# Mutating a minibinder against an IrrE N-terminal-like domain-containing protein

Target sequence: MSLDIIDKKLNLLVNNHQTRDPFKLAHELGVKIIMEDLGGIYGYYNKELRIKFIHLNNHISEDYLNFTCAHELAHAIFHSDSNTPFLSSQSLTSSLKIEMEANYFASNLRIDGSHKDLGIDSKYTILDYYNLPLEMERFL

Starting binder: MSEEEKEKVYKYLQEIKKELEEKYKNPKIAKVEKLSQGRQLIIMDRSVYDEAEEYKEELEEKFPDFIIILLSSGEKVAIIVKPR

Structure prediction before any mutation:
């Protein structure tokens, strides 16, 4: 899938639902969110009986929780019938196509352009401004 | 769900870990974690994905009162075992 297709879908979602909050978008799209202990896994996506679920680890920081929700939401939107994918610290650098697409979506959902109004223009200061994982530099 | 069944699951996951360590001569091939609410996790290197599919089927057969979820990423494969 081209990144342009992801960008167009992201823009449509944000415009249609007037939010960049992945939890609100999941709700609007009928995706259920389950908070549970997942140990060393940040979250995963699965589909049971035609219902889409995002599972989030209740032991991760709020900053990673938002990014993980956006990452799994991308799977619900673009990879809904894929084998049950999951995010971990090692997946942040993954070269697997669907994981790169999910990380791209999650990063660009958070980047609303407000950093430009403050003159923030370097890759690492942009990542810091949005509280994005450093591995997301690859998409800037 | 009894504590005995949860302990049997844990021991079975530890035997999977030991089997993979011996087969592949790799002490980091797998990691077993006990989670809250009777859930358990084994995270394995992705190279053993085919074995993980077989382990999922074996776990489903041996432990019908548990839900067995196979997960994958670019680097790892994981199985979550949780009570129904």

All structures and outcomes here are computed predictions, and no binding has been measured.

1. How does p.Leu35His change predicted binding to the target? It erodes it severely. Binder Leu35, on the first strand, rests against target Asp37 and Leu38, but the histidine mutant has no reliable bound position. A polar ring may be a poor substitute for leucine against this loop.

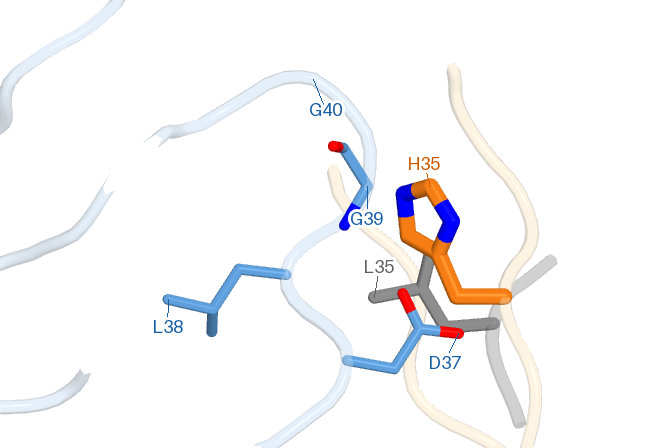
The p.Leu35His site beside target Asp37 to Gly40, with the old side chain gray, the new one orange and target residues blue. Each close-up shows one of several predicted models, with close polar atoms joined by dashes; only those that persist from model to model count as bonds in the text.

2. Briefly, what does p.Ile43Met do to modelled binding? Very little. On the second strand, methionine reaches target Ile41 and Phe86, where isoleucine only grazes Ile41. Binder Leu41 and Lys76 lose their packing, however, which may cancel the gain. The working design keeps Ile43.

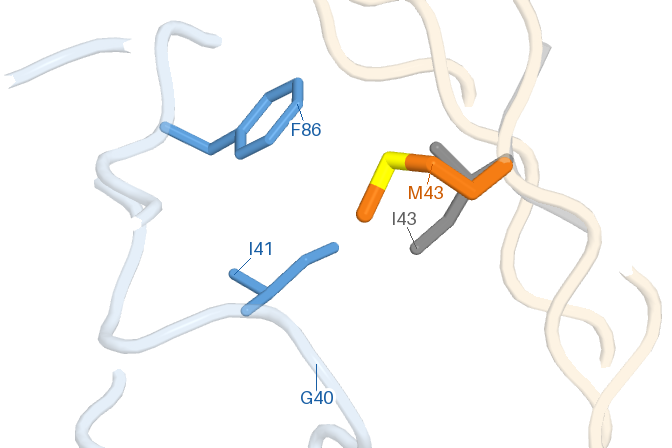
The p.Ile43Met site with target Gly40, Ile41 and Phe86.

3. Can a mutant with p.Leu35Met and p.Leu71Ala out-bind the working design? No, it is predicted to fall far short, with no dependable fit. Binder Leu71, on the third strand, lies against target Tyr44, Thr84 and Phe86. Alanine probably leaves a hollow there, though Met35 may also contribute.

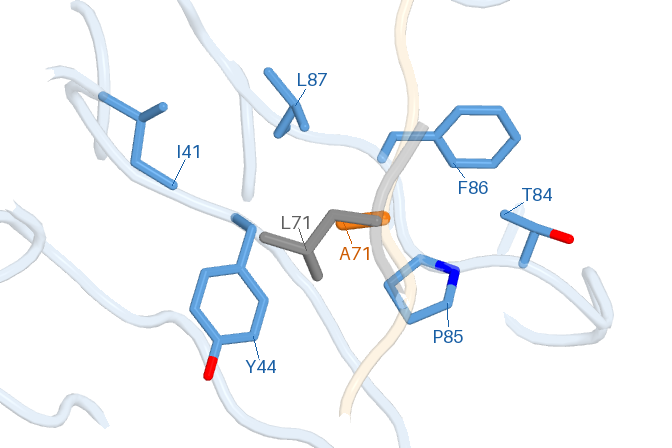
The p.Leu71Ala site with target Tyr44, Thr84 and Phe86.

4. How do p.Tyr49Ser and p.Ala78Tyr change predicted binding? They erode it greatly, leaving the binder's placement uncertain. Binder Tyr49, in the second helix, only brushes target Asn83, while Ala78, on the fourth strand, meets target Phe86. Tyrosine may crowd that spot, but neither mutation is tested alone.

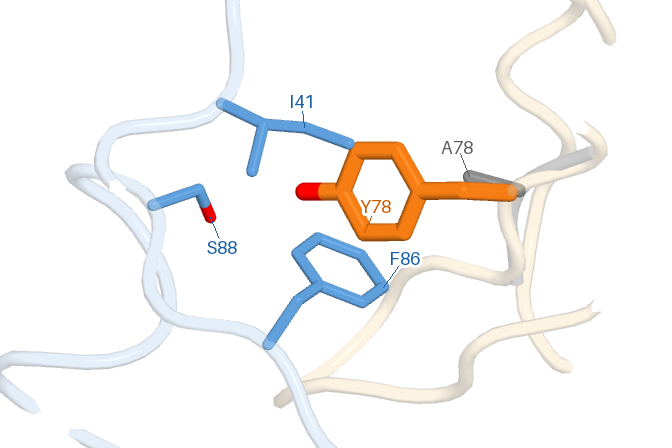
The p.Ala78Tyr mutation overlaid on the earlier pose, with target Ile41, Phe86 and Ser88.

5. What does p.Leu71Phe do to computed binding? It impairs it badly, and no convincing complex forms. Phenylalanine is hydrophobic too, so the patch formed by target Tyr44, Thr84 and Phe86 seems to favor leucine's size and shape.

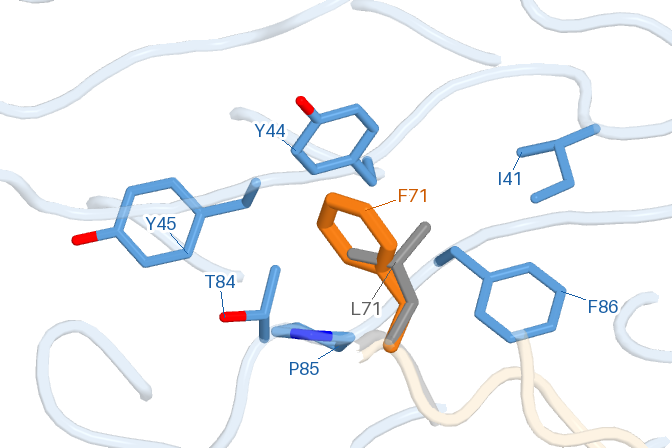
The p.Leu71Phe mutation overlaid on the earlier pose, with target Tyr44, Thr84 and Phe86.

6. Can the p.Ile69Leu mutant out-bind the working design? No, the prediction is a tie. This third-strand residue loosens its hold on target Tyr44, while binder Ile43 gains target Gly40 and binder Lys76 gains target Phe86. These shifts may balance out, and Ile69 stays.

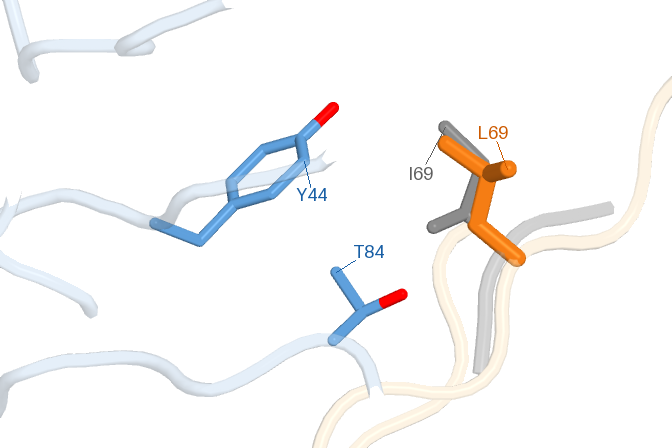
The p.Ile69Leu site with target Tyr44 and Thr84.

7. How does p.Leu70Arg change expected binding? It leaves it about as is. Either residue only skims target Thr84. Neighboring side chains on a strand point opposite ways, which may explain why binder position 70 is more tolerant than 71. The mutation is not kept.

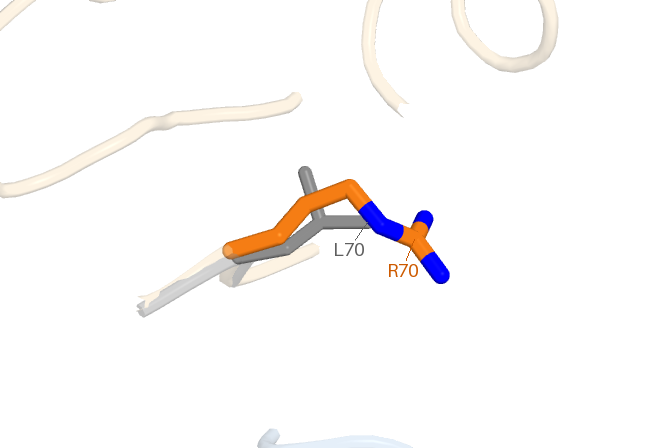
The p.Leu70Arg site, with no target residue near enough to draw.

8. Briefly, what does p.Ser73Asn do to predicted binding? It improves it. Serine in this binder loop simply touches target Phe86. Asparagine keeps that contact, hydrogen-bonds to the target's Phe86 backbone and Ser88, and reaches its Ser91 and Glu99. The longer amide apparently suits these polar partners. Binder Ile43 also meets target Gly40, and Asn73 joins the working design.

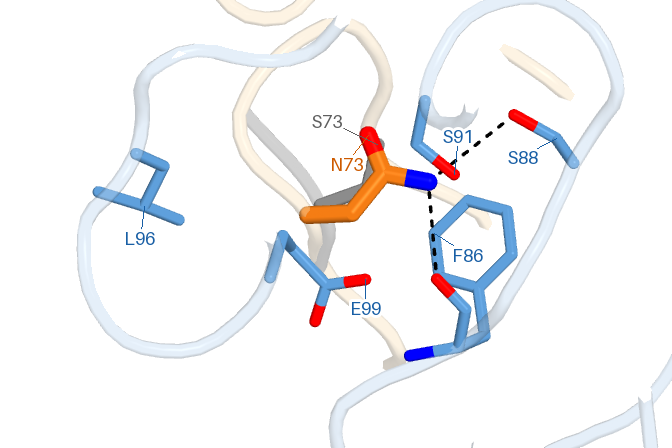
The p.Ser73Asn site with target Phe86, Ser88, Ser91 and Glu99.

9. Can the p.Asn73Asp mutant out-bind the working design? No, it falls far short in the model. Aspartate hydrogen-bonds to target Ser91 but loses the bonds to Ser88 and the Phe86 backbone. Its side chain cannot donate a hydrogen bond as asparagine's does, and its charge may repel target Glu99.

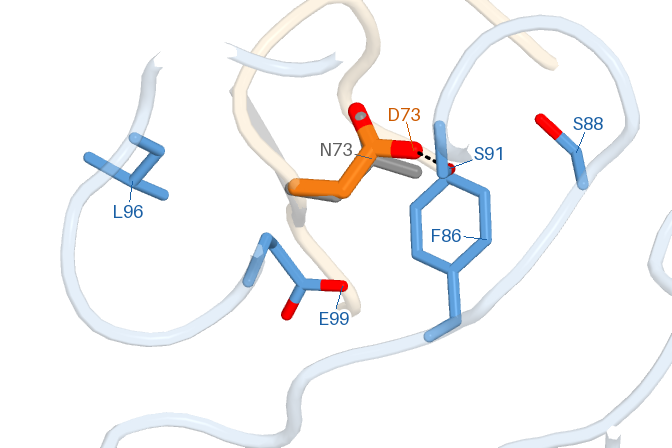
The p.Asn73Asp site with target Phe86, Ser88, Ser91 and Glu99.

10. How do p.Leu35Tyr and p.Asn73Ile change modelled binding? They erode it sharply, and the binder cannot be placed with confidence. Tyrosine adds bulk where leucine meets target Asp37 and Leu38, while isoleucine removes the amide that bonds to target Phe86 and Ser88. Either could be responsible.

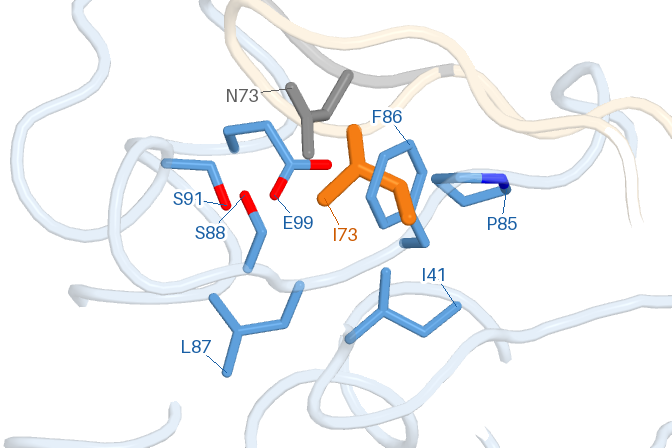
The p.Asn73Ile mutation overlaid on the earlier pose, with target Phe86, Ser88 and Ser91.

11. What do p.Asn73Ser and p.Glu75Asp do to predicted binding? They impair it greatly. Binder Ser73 retains only packing against target Phe86, and binder Ile43 loses target Gly40. In the binder loop, Glu75 reaches target Gln90 and Ser91, but the shorter aspartate hardly reaches Gln90. Undoing mutant 8 probably explains part of the drop.

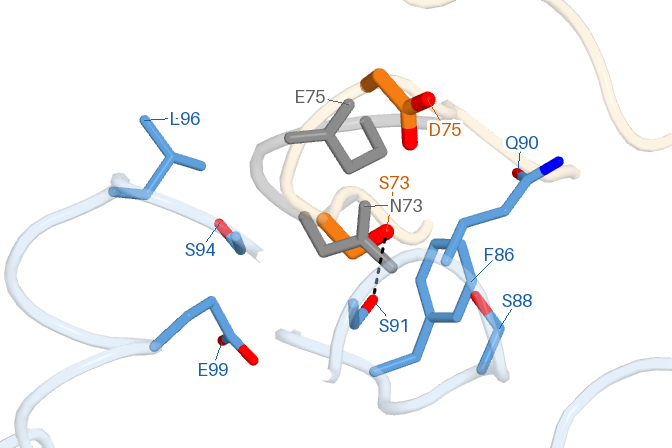
The p.Asn73Ser and p.Glu75Asp sites with target Phe86, Ser88, Gln90 and Ser91.

12. Can a mutant with p.Leu35Tyr and p.Asn73Asp out-bind the working design? No, it is predicted to do far worse, with no trustworthy arrangement on the target. Binder Asp73 is already damaging alone in mutant 9, so this says little about Tyr35.

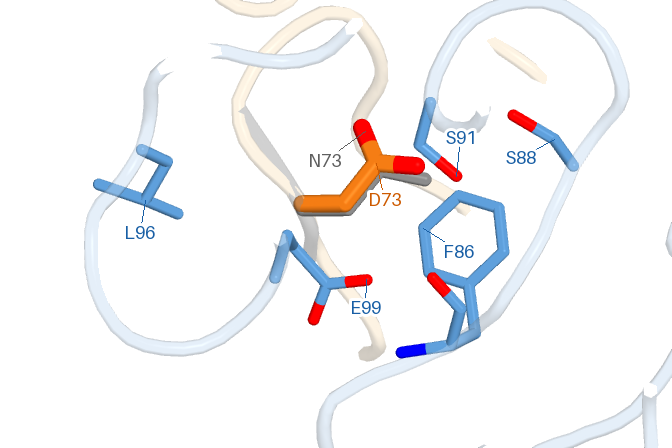
The p.Asn73Asp mutation overlaid on the earlier pose, with target Phe86, Ser88 and Glu99.

13. How do p.Glu75Lys and p.Lys76Glu change computed binding? They boost it greatly. Binder Lys75 still meets target Gln90 and trades Ser91 for Ser94. Binder Glu76, on the fourth strand, stays against target Phe86 and Gln90 and gains a hydrogen bond to Ser88, as binder Asn73 gives up its own. A carboxylate is a good partner for a serine hydroxyl, but neither mutation can take sole credit. Both are carried forward.

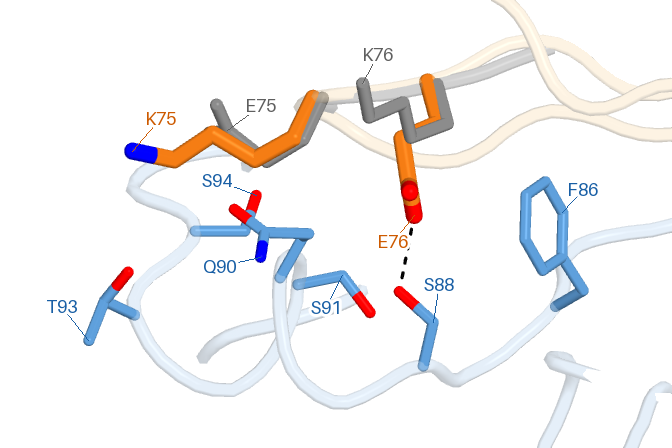
The p.Glu75Lys and p.Lys76Glu sites with target Phe86, Ser88, Gln90 and Ser94.

14. Briefly, what do p.Lys8Glu and p.Ile80Leu do to expected binding? Next to nothing. Binder position 8, in the first helix, has no lasting target contact either way. On the fourth strand, Leu80 settles against target Tyr44, which isoleucine only grazes in the working design, yet the pair brings no clear gain. Neither is kept.

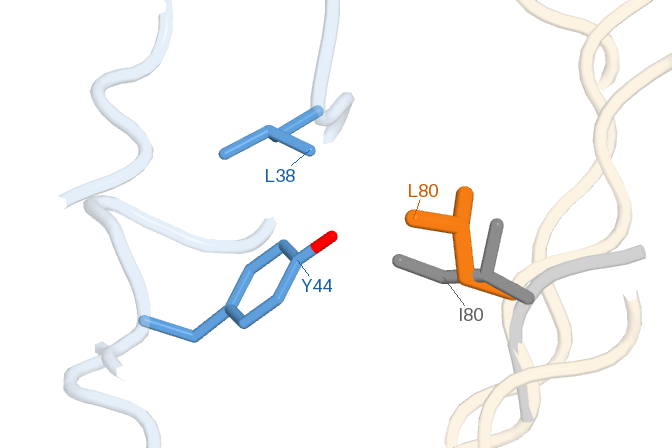
The p.Ile80Leu site with target Leu38 and Tyr44.

15. Can a mutant with p.Ser36Tyr and p.Asn73Ile out-bind the working design? No, it falls far short in the prediction, which finds no secure placement. Binder Ser36, on the first strand, lies against target Asp37 and bonds to it through the backbone, an approach tyrosine might obstruct. Isoleucine also lacks the amide that bonds to target Phe86 and Ser91. The two effects cannot be separated.

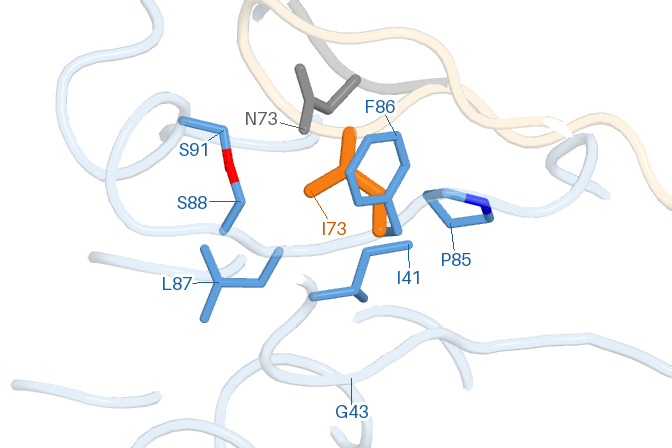
The p.Asn73Ile mutation overlaid on the earlier pose, with target Phe86, Ser88 and Ser91.

16. How does p.Leu41Asn change predicted binding? It boosts it. This second-strand residue exchanges packing against target Ile41 for a hydrogen bond to the backbone of target Leu38, suggesting that this loop welcomes a polar partner. Binder Leu35 gains target Gly39, binder Ile80 gains target Ile41, and binder Asn73 adds a backbone hydrogen bond with target Ser94, although binder Ser36 loses its packing. Asn41 enters the working design.

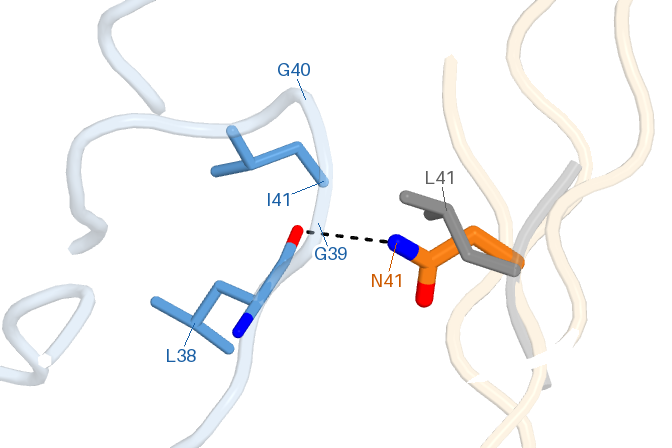
The p.Leu41Asn site with target Leu38 to Ile41.

17. What does p.Asn41Asp do to modelled binding? It impairs it severely. The bond to the target's Leu38 backbone disappears, as expected if it needs an amide to donate to a carbonyl. Binder Asn73 and Lys75 also lose their contacts with target Ser94, and binder Ile80 loses target Ile41. Binder Ser36 regains its packing against target Asp37, but Asn41 stays.

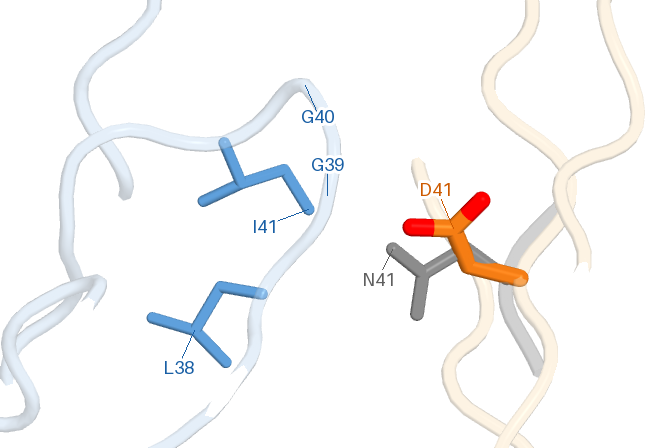
The p.Asn41Asp site with target Leu38 to Ile41.

The best design carries p.Leu41Asn, p.Ser73Asn, p.Glu75Lys and p.Lys76Glu, and is predicted to bind far better than the starting binder.

Final binder: MSEEEKEKVYKYLQEIKKELEEKYKNPKIAKVEKLSQGRQNIIMDRSVYDEAEEYKEELEEKFPDFIIILLSNGKEVAIIVKPR

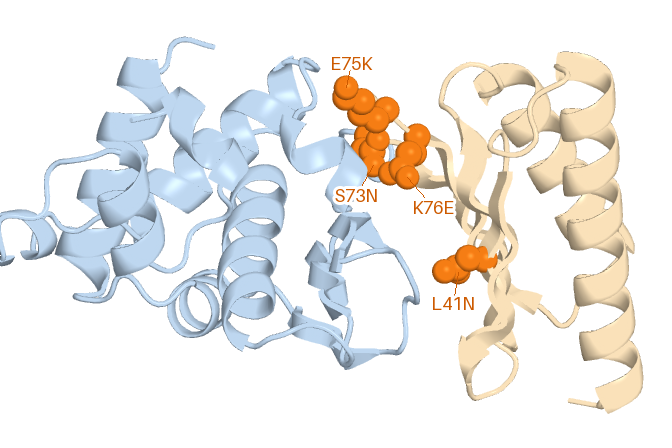
The whole final complex, with the target pale blue, the binder pale orange and side chains that differ from the start as orange spheres.

Against this target, the predictions favor closely fitted hydrophobic side chains: binder Leu35 against target Asp37 to Gly39, and binder Leu71 against target Tyr44, Thr84 and Phe86. A small residue probably suits binder position 78, while positions 43, 69 and 80 tolerate the similar hydrophobic residues tried. Binder Ser72 pairs its backbone with target Thr84 and Phe86, and binder Arg39 and Lys82 form salt bridges with target Glu36, though no mutant tests these.

Around that core, the predictions favor neutral amides at binder positions 41 and 73, where they can bond to the backbone of target loops. They also favor Lys75 together with Glu76, facing target Ser94 and Ser88 respectively. They argue against aspartate in place of either asparagine, histidine at binder position 35 and phenylalanine at 71.